Q: The target is the DUF177 domain protein from Campylobacter: MKIRFDRLSNTPVNFQSSIDMVEFSGSIKKSSLNLAKCSGKLSGKLEHICDRCGADIVLNLDEELNLNLSDGIYKDIDNELSNTIEFYDGQIDTDEILISELEAFKSDYFYCDNCKILEGE

The starting minibinder is: SYLKKFINAIKKGKSEQEIAKTIRELLRQPLSKKIIKIILKILEYIRDKKSPKLHKIAKRQFLYKLVRQ

The two are predicted to dock like this:
Amino acid sequence: MKIRFDRLSNTPVNFQSSIDMVEFSGSIKKSSLNLAKCSGKLSGKLEHICDRCGADIVLNLDEELNLNLSDGIYKDIDNELSNTIEFYDGQIDTDEILISELEAFKSDYFYCDNCKILEGE
Amino acid sequence: SYLKKFINAIKKGKSEQEIAKTIRELLRQPLSKKIIKIILKILEYIRDKKSPKLHKIAKRQFLYKLVRQ
Repeated sequence: MKIRFDRLSNTPVNFQSSIDMVEFSGSIKKSSLNLAKCSGKLSGKLEHICDRCGADIVLNLDEELNLNLSDGIYKDIDNELSNTIEFYDGQIDTDEILISELEAFKSDYFYCDNCKILEGE
Repeated sequence: SYLKKFINAIKKGKSEQEIAKTIRELLRQPLSKKIIKIILKILEYIRDKKSPKLHKIAKRQFLYKLVRQ
């Protein structure tokens, strides 16, 4: 779902994006002149492969996702890297956010039931 | 280069704040898909040893930059 930043207001805009069996939904509202806040949830099922033995597994997502969305450069406070995504074309694309969050989630290690005992989970 | 600054900050064991500064500078550069993938691999070194919070936040932003290309 593409949302123009210049059309955002203090009234939240609802969004929904999905890919396969995963849904990303929530709201986006303007929080300052060049900043919006995304309050969303990732939920669903993701097919994956055990990182130890290669067995097919299913990951269940139930995650809250809170992001700052900056129209241009965002200056972090106290030299700490904030949880902010910068945009330079005036558009927020919730499909791109979903794809990137799924790739971040899949980059962690996941194990089937047999292999979980060996990894000490 | 900005990539060298990032790598050197990790190698020299700089503070989390100093590493975060190099990450912010690097995120604002025109980076190729290949370079972003290299950065993502380097970020794995800091997951377990220095700052899992910084790693998670940085990974999200570089992955978003990669997806948007």

A: Every structure and binding outcome here comes from computation, not from experiment.

Q: What happens on changing the binder's leucine 63 to tyrosine and valine 67 to arginine?

A: The modelled interface improves, and this design becomes the baseline. On binder helix 4, Tyr63 keeps leucine's contacts with target Glu103 and Ala104 and also reaches Ser107. Arg67 still lies against target Ile99 and Ser100 but adds salt bridges to Glu96 and Glu103. A positive charge plausibly suits this acidic patch, though either substitution could be responsible.

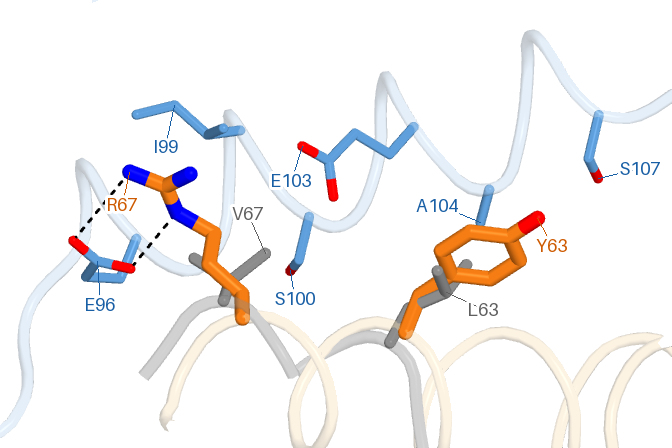
Valine 67 to arginine and leucine 63 to tyrosine near target Glu96, Glu103 and Ser107, with old side chains gray, new ones orange and target residues blue. The close-ups each come from a single predicted structure, whose polar contacts are dashed; the text follows the consensus of the predictions, so the two can differ.

Q: What about arginine 24 to leucine, tyrosine 63 to isoleucine and arginine 67 to lysine?

A: Predicted binding is about the same, so the baseline stays. Leu24 trades a salt bridge with target Asp76 for contact with Leu81. Ile63 meets target Ser100 and Glu103, while Lys67 touches Glu96 and Ile99 without arginine's bridges. The binder shifts, and new links, including binder Lys56 to target Glu101, may offset the losses.

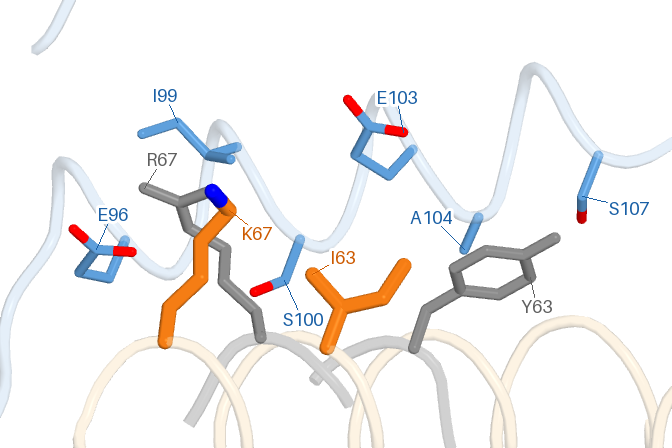
Arginine 67 to lysine and tyrosine 63 to isoleucine near target Glu96, Ile99 and Glu103.

Q: And arginine 28 to valine, arginine 60 to valine and arginine 68 to leucine?

A: This design is predicted to bind far more weakly. In the baseline, these arginines pair with target Glu86, Glu101 and Asp89, respectively. The variant cannot be placed reliably, but nonpolar side chains cannot form those salt bridges, a likely cost.

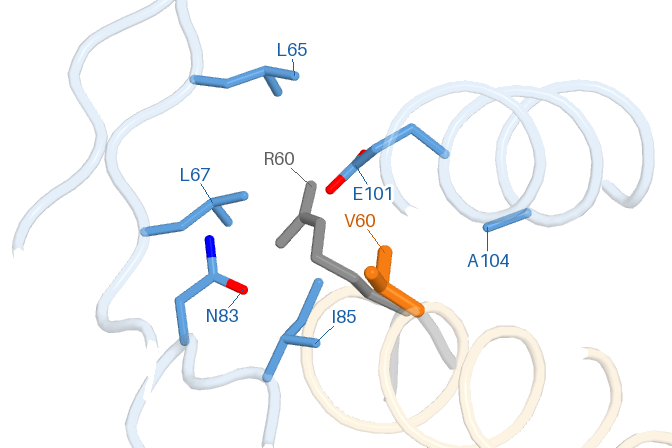
Arginine 60 to valine near target Leu65, Asn83 and Glu101.

Q: How do lysine 21 to histidine and glutamine 61 to threonine fare?

A: They are expected to reduce affinity. Binder Lys21 only grazes target Asn79, whereas Gln61 hydrogen-bonds to the target backbone at Ser82 and Thr84. Threonine may be too short to reach, though the new arrangement is uncertain.

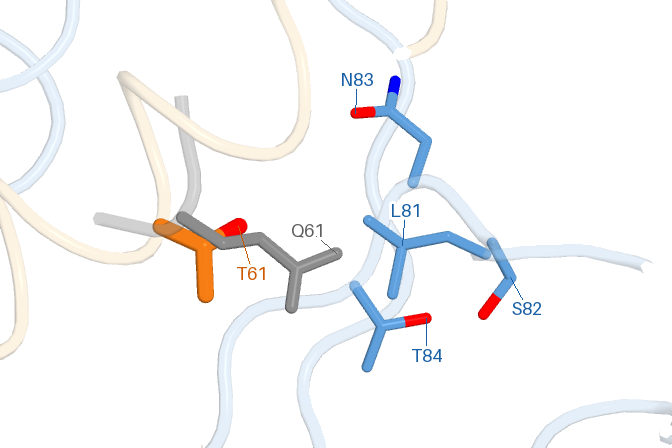
Glutamine 61 to threonine near target Ser82 and Thr84.

Q: What follows from alanine 58 to glutamine, tyrosine 63 to glutamine, arginine 67 to isoleucine and arginine 68 to lysine?

A: The result is a much poorer predicted binder, with no dependable placement. Ile67 cannot keep the salt bridges to target Glu96 and Glu103, and Gln63 lacks the ring that rests against target Ala104. The substitutions at 58, beside target Leu81, and at 68, opposite Asp89, may also contribute.

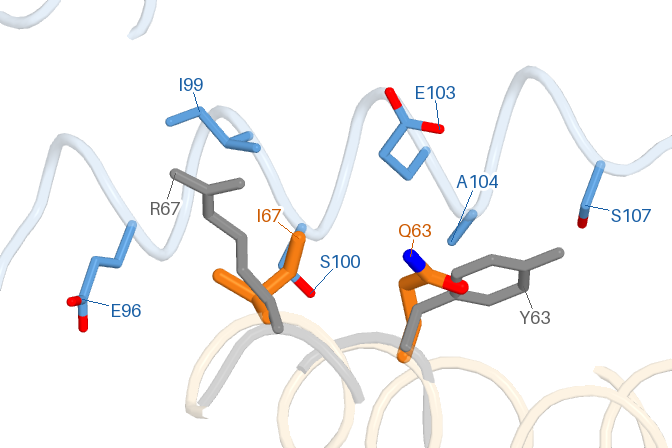
Arginine 67 to isoleucine and tyrosine 63 to glutamine near target Glu96, Glu103 and Ala104.

Q: What about arginine 67 to lysine with arginine 68 to phenylalanine?

A: Expected affinity is essentially unchanged, and neither is kept. The arginines' bridges to target Glu96, Glu103 and Asp89 disappear. Instead, Lys67 touches target Glu103 and Phe68 settles against Glu96 and Ile99, so new packing may compensate for lost charge pairing.

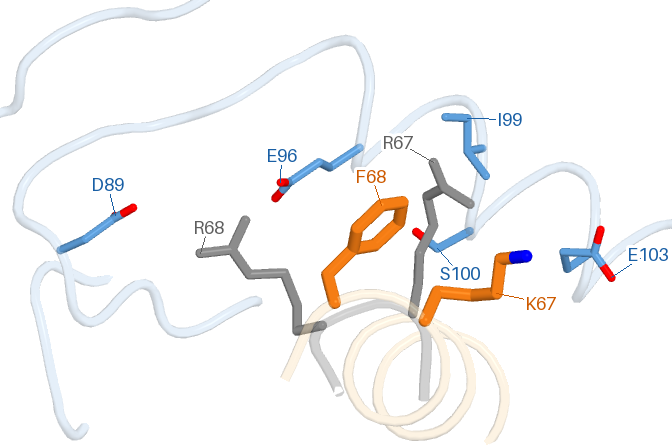
Arginine 67 to lysine and arginine 68 to phenylalanine near target Asp89, Glu96, Ile99 and Glu103.

Q: And isoleucine 23 to leucine, histidine 55 to tyrosine and tyrosine 63 to aspartate?

A: They are predicted to destabilize the complex greatly, leaving its geometry unclear. In the baseline, binder Ile23 touches target Leu81, and His55 has no stable partner. Asp63 would replace a ring with a negative charge beside target Glu103, making repulsion a reasonable suspect.

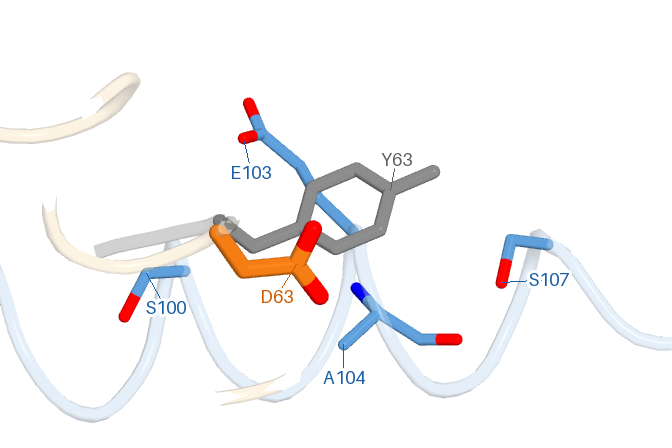
Tyrosine 63 to aspartate, overlaid on the baseline pose, near target Glu103, Ala104 and Ser107.

Q: What comes of lysine 59 to arginine, arginine 60 to methionine, glutamine 61 to leucine and tyrosine 64 to lysine?

A: The modelled interface deteriorates sharply. No trustworthy pose emerges, but Met60 cannot reproduce arginine's polar links to target Asn83 and Glu101, nor Leu61 glutamine's backbone hydrogen bonds. Lys64 would also put a charge where tyrosine covers target Ile85 and Ile97.

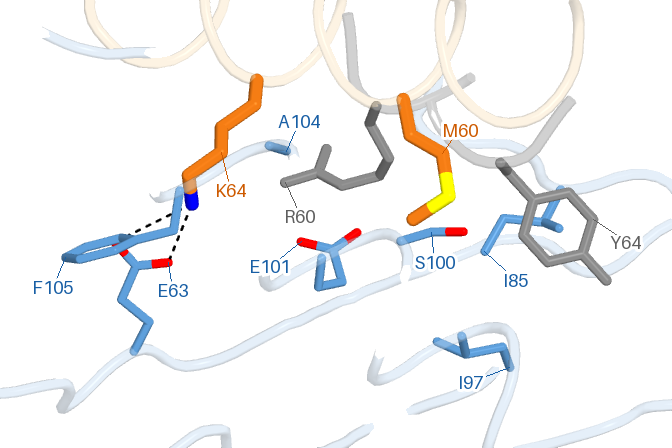
Arginine 60 to methionine and tyrosine 64 to lysine near target Ile85, Ile97 and Glu101.

Q: How about arginine 24 to asparagine, arginine 60 to asparagine, glutamine 61 to tyrosine and tyrosine 63 to asparagine?

A: This is a poorer predicted binder, and its contacts are uncertain. Short, neutral asparagines cannot replace the salt bridges to target Asp76 and Glu101, and probably cover less of Ala104 than Tyr63 does. A bulky Tyr61 may fit badly against the target backbone.

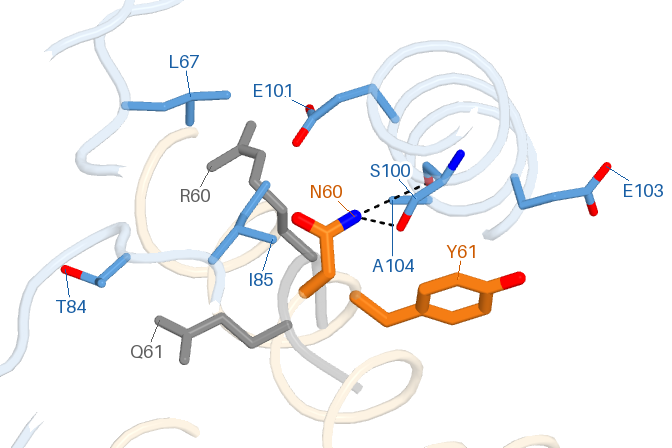
Arginine 60 to asparagine and glutamine 61 to tyrosine near target Thr84, Ile85 and Glu101.

Q: What do asparagine 8 to lysine, glutamate 16 to leucine and lysine 21 to glutamine do?

A: The design is predicted to bind much more tightly and becomes the baseline. On binder helix 2, Gln21 hydrogen-bonds to target Asp76, where lysine only brushed Asn79. Binder Gln17, Arg24 and Arg60 gain contacts with target Glu80, Ser82 and Ile85, respectively. Neither Lys8 nor Leu16 consistently touches the target, although removing Glu16 may ease repulsion from its acidic surface. No single substitution can take the credit.

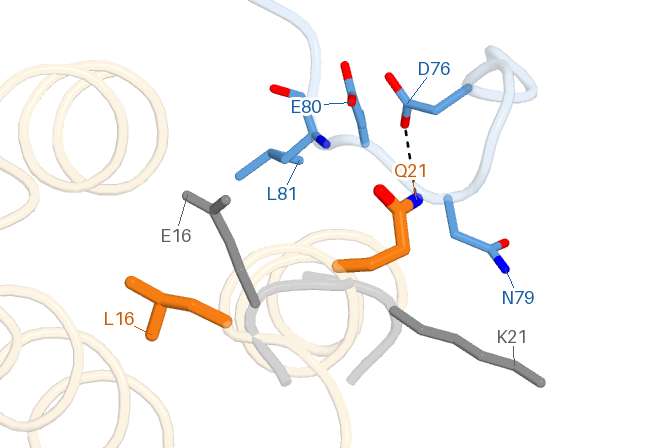
Lysine 21 to glutamine and glutamate 16 to leucine near target Asp76, Asn79 and Leu81.

Q: And glutamine 21 to lysine, leucine 54 to valine, arginine 60 to methionine and arginine 68 to asparagine?

A: Together they are expected to reduce affinity substantially. Lys21 loses the hydrogen bond to target Asp76, and the smaller Val54 hardly reaches Leu81. Met60 lies against target Ile85 and Ile97 but gives up the polar links to Asn83 and Glu101, while Asn68 loses the bridge to target Asp89. Methionine's packing apparently cannot cover these combined losses.

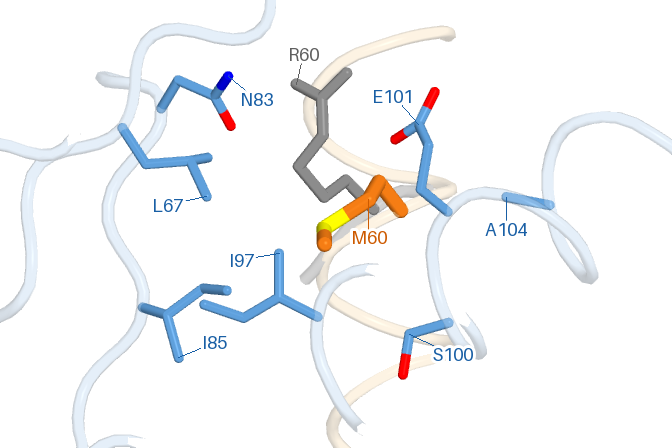
Arginine 60 to methionine near target Asn83, Ile85, Ile97 and Glu101.

Q: What about lysine 14 to serine, isoleucine 23 to phenylalanine, leucine 40 to lysine and histidine 55 to tyrosine?

A: The modelled interface improves greatly, and all four join the baseline. Tyr55 hydrogen-bonds to target Asp108, which the shorter histidine scarcely reached. The other three make no lasting target contact. Binder Leu16 and Lys53 now meet target Leu81, while Gln21 lets go of Asp76. The new hydrogen bond may help, but Tyr55 also appears in the much poorer Asp63 design, so it guarantees no gain.

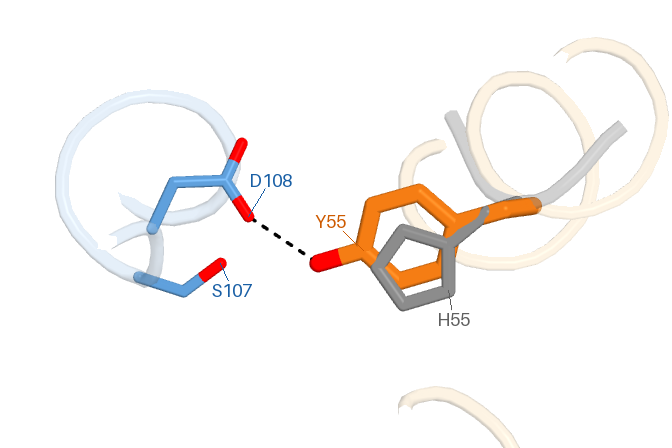
Histidine 55 to tyrosine near target Ser107 and Asp108.

Q: How do leucine 16 to glutamine, glutamate 44 to valine, isoleucine 57 to valine and tyrosine 64 to lysine fare?

A: Far weaker binding is predicted, with no settled pose. Binder Leu16 and Ile57 both flank target Leu81 in the baseline, whereas Glu44 only skims Tyr109. Lys64 features in another large loss, suggesting that target Ile85 and Ile97 prefer a ring to a charge, though the substitution is not isolated.

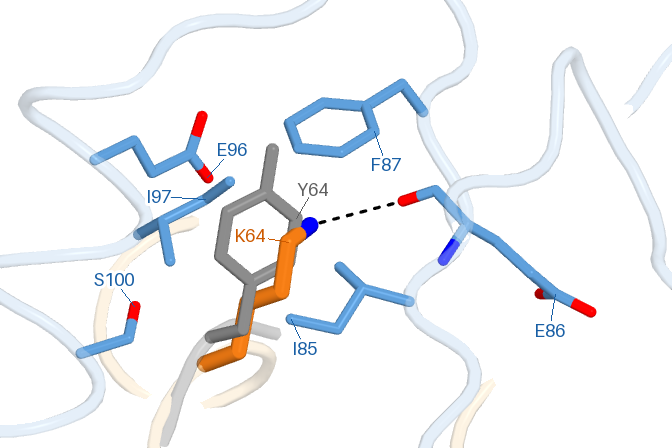
Tyrosine 64 to lysine near target Ile85, Glu96, Ile97 and Ser100.

Q: And leucine 16 to isoleucine, arginine 28 to lysine and arginine 47 to phenylalanine?

A: These are predicted to destabilize the complex severely. All three positions disengage from the target: 16 from Leu81, 28 from Ile73 and Glu86, and 47 from Asp108. Lys28 keeps its charge yet loses the salt bridge, so arginine's reach may matter.

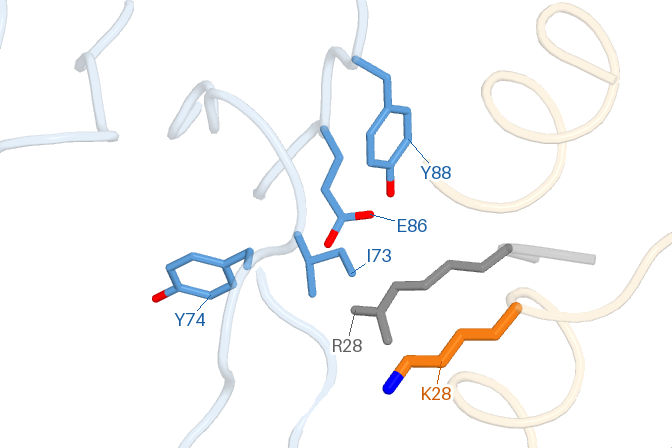
Arginine 28 to lysine near target Ile73 and Glu86.

Q: What happens with leucine 16 to glutamate and tyrosine 63 to glutamine?

A: Expected affinity falls steeply, and the binder's position is unresolved. Glu16 would put a charge beside target Leu81, although the starting design accommodates it. Gln63 removes the ring lying along target Glu103, Ala104 and Ser107, echoing earlier losses with smaller polar residues there.

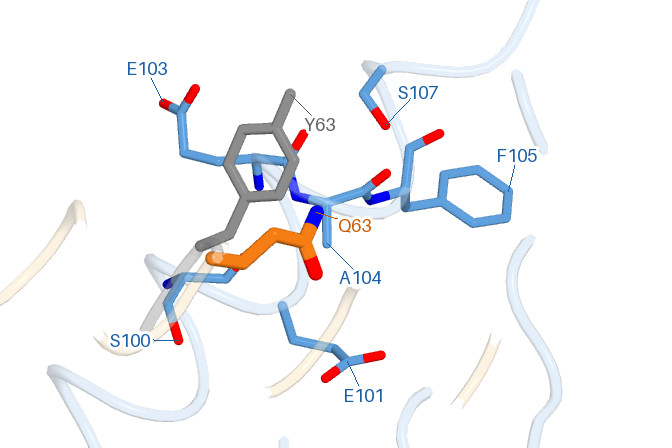
Tyrosine 63 to glutamine, overlaid on the baseline pose, near target Glu103, Ala104 and Ser107.

Q: How about glutamine 21 to lysine and lysine 53 to valine?

A: That makes a far poorer predicted binder, which cannot be docked with confidence. Valine may lose Lys53's contact with target Leu81, and it generally suits helices less well. Binder Gln21 has no regular partner in this baseline, so the contacts do not explain a loss this large.

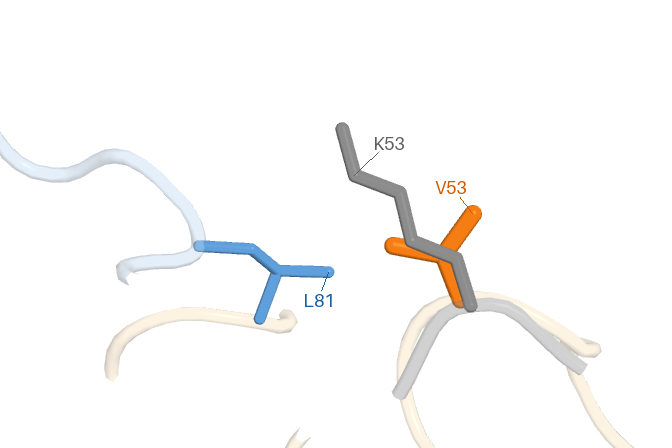
Lysine 53 to valine, overlaid on the baseline pose, near target Leu81.

Q: And isoleucine 57 to valine with arginine 68 to tryptophan?

A: The design is predicted to bind more weakly, and the baseline stands. Val57 still touches target Leu81 and Asn83 but loses Ser82. Trp68 rests against target Phe87, Tyr88 and Asp89 in place of salt bridges to Asp89 and Glu96. The aromatic packing seems insufficient to offset both losses.

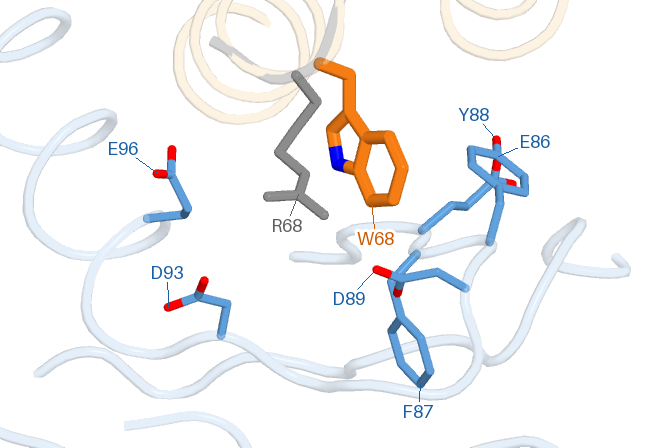
Arginine 68 to tryptophan near target Phe87, Tyr88, Asp89 and Glu96.

Q: Which design is best overall?

A: The baseline carrying Lys8, Ser14, Leu16, Gln21, Phe23, Lys40, Tyr55, Tyr63 and Arg67, which is predicted to bind far more tightly than the start, with a confidently modelled interface. Its sequence is: SYLKKFIKAIKKGSSLQEIAQTFRELLRQPLSKKIIKIIKKILEYIRDKKSPKLYKIAKRQFYYKLRRQ

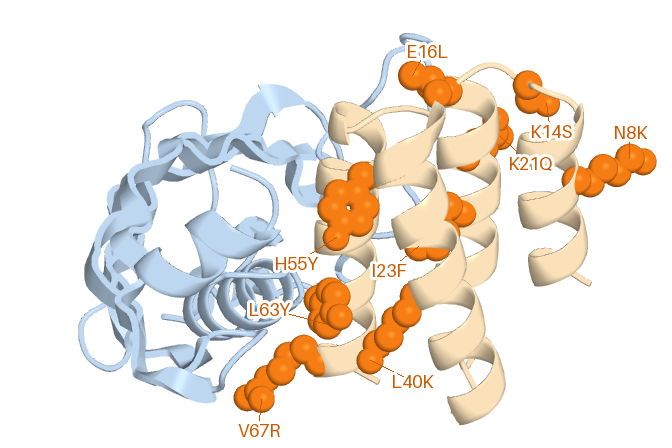
The final complex, with the target pale blue, the binder pale orange and side chains that differ from the start as orange spheres.

Q: What does this target want from a binder?

A: The predictions favor long, positive side chains facing its acidic residues: binder Arg24 to target Asp76, Arg28 to Glu86, Arg60 to Glu101, and Arg47 and Lys59 to Asp108. Binder Arg67 and Arg68 engage target Glu96, with Arg68 also reaching Asp89, though a lysine and phenylalanine pair is tolerated there.

They also favor rings on helix 4, with Tyr63 over target Ala104 and Tyr64 against Ile85 and Ile97, plus hydrogen bonds from binder Tyr55 to target Asp108 and from Gln61 to the Thr84 backbone. Binder Leu16, Lys53, Leu54 and Ile57 surround target Leu81 with hydrocarbon.

Since substitutions come in groups, the cautions are inferences: avoid smaller polar residues at 63, lysine at 64, replacing Arg28, Arg60 or Gln61, and trimming the side chains around target Leu81.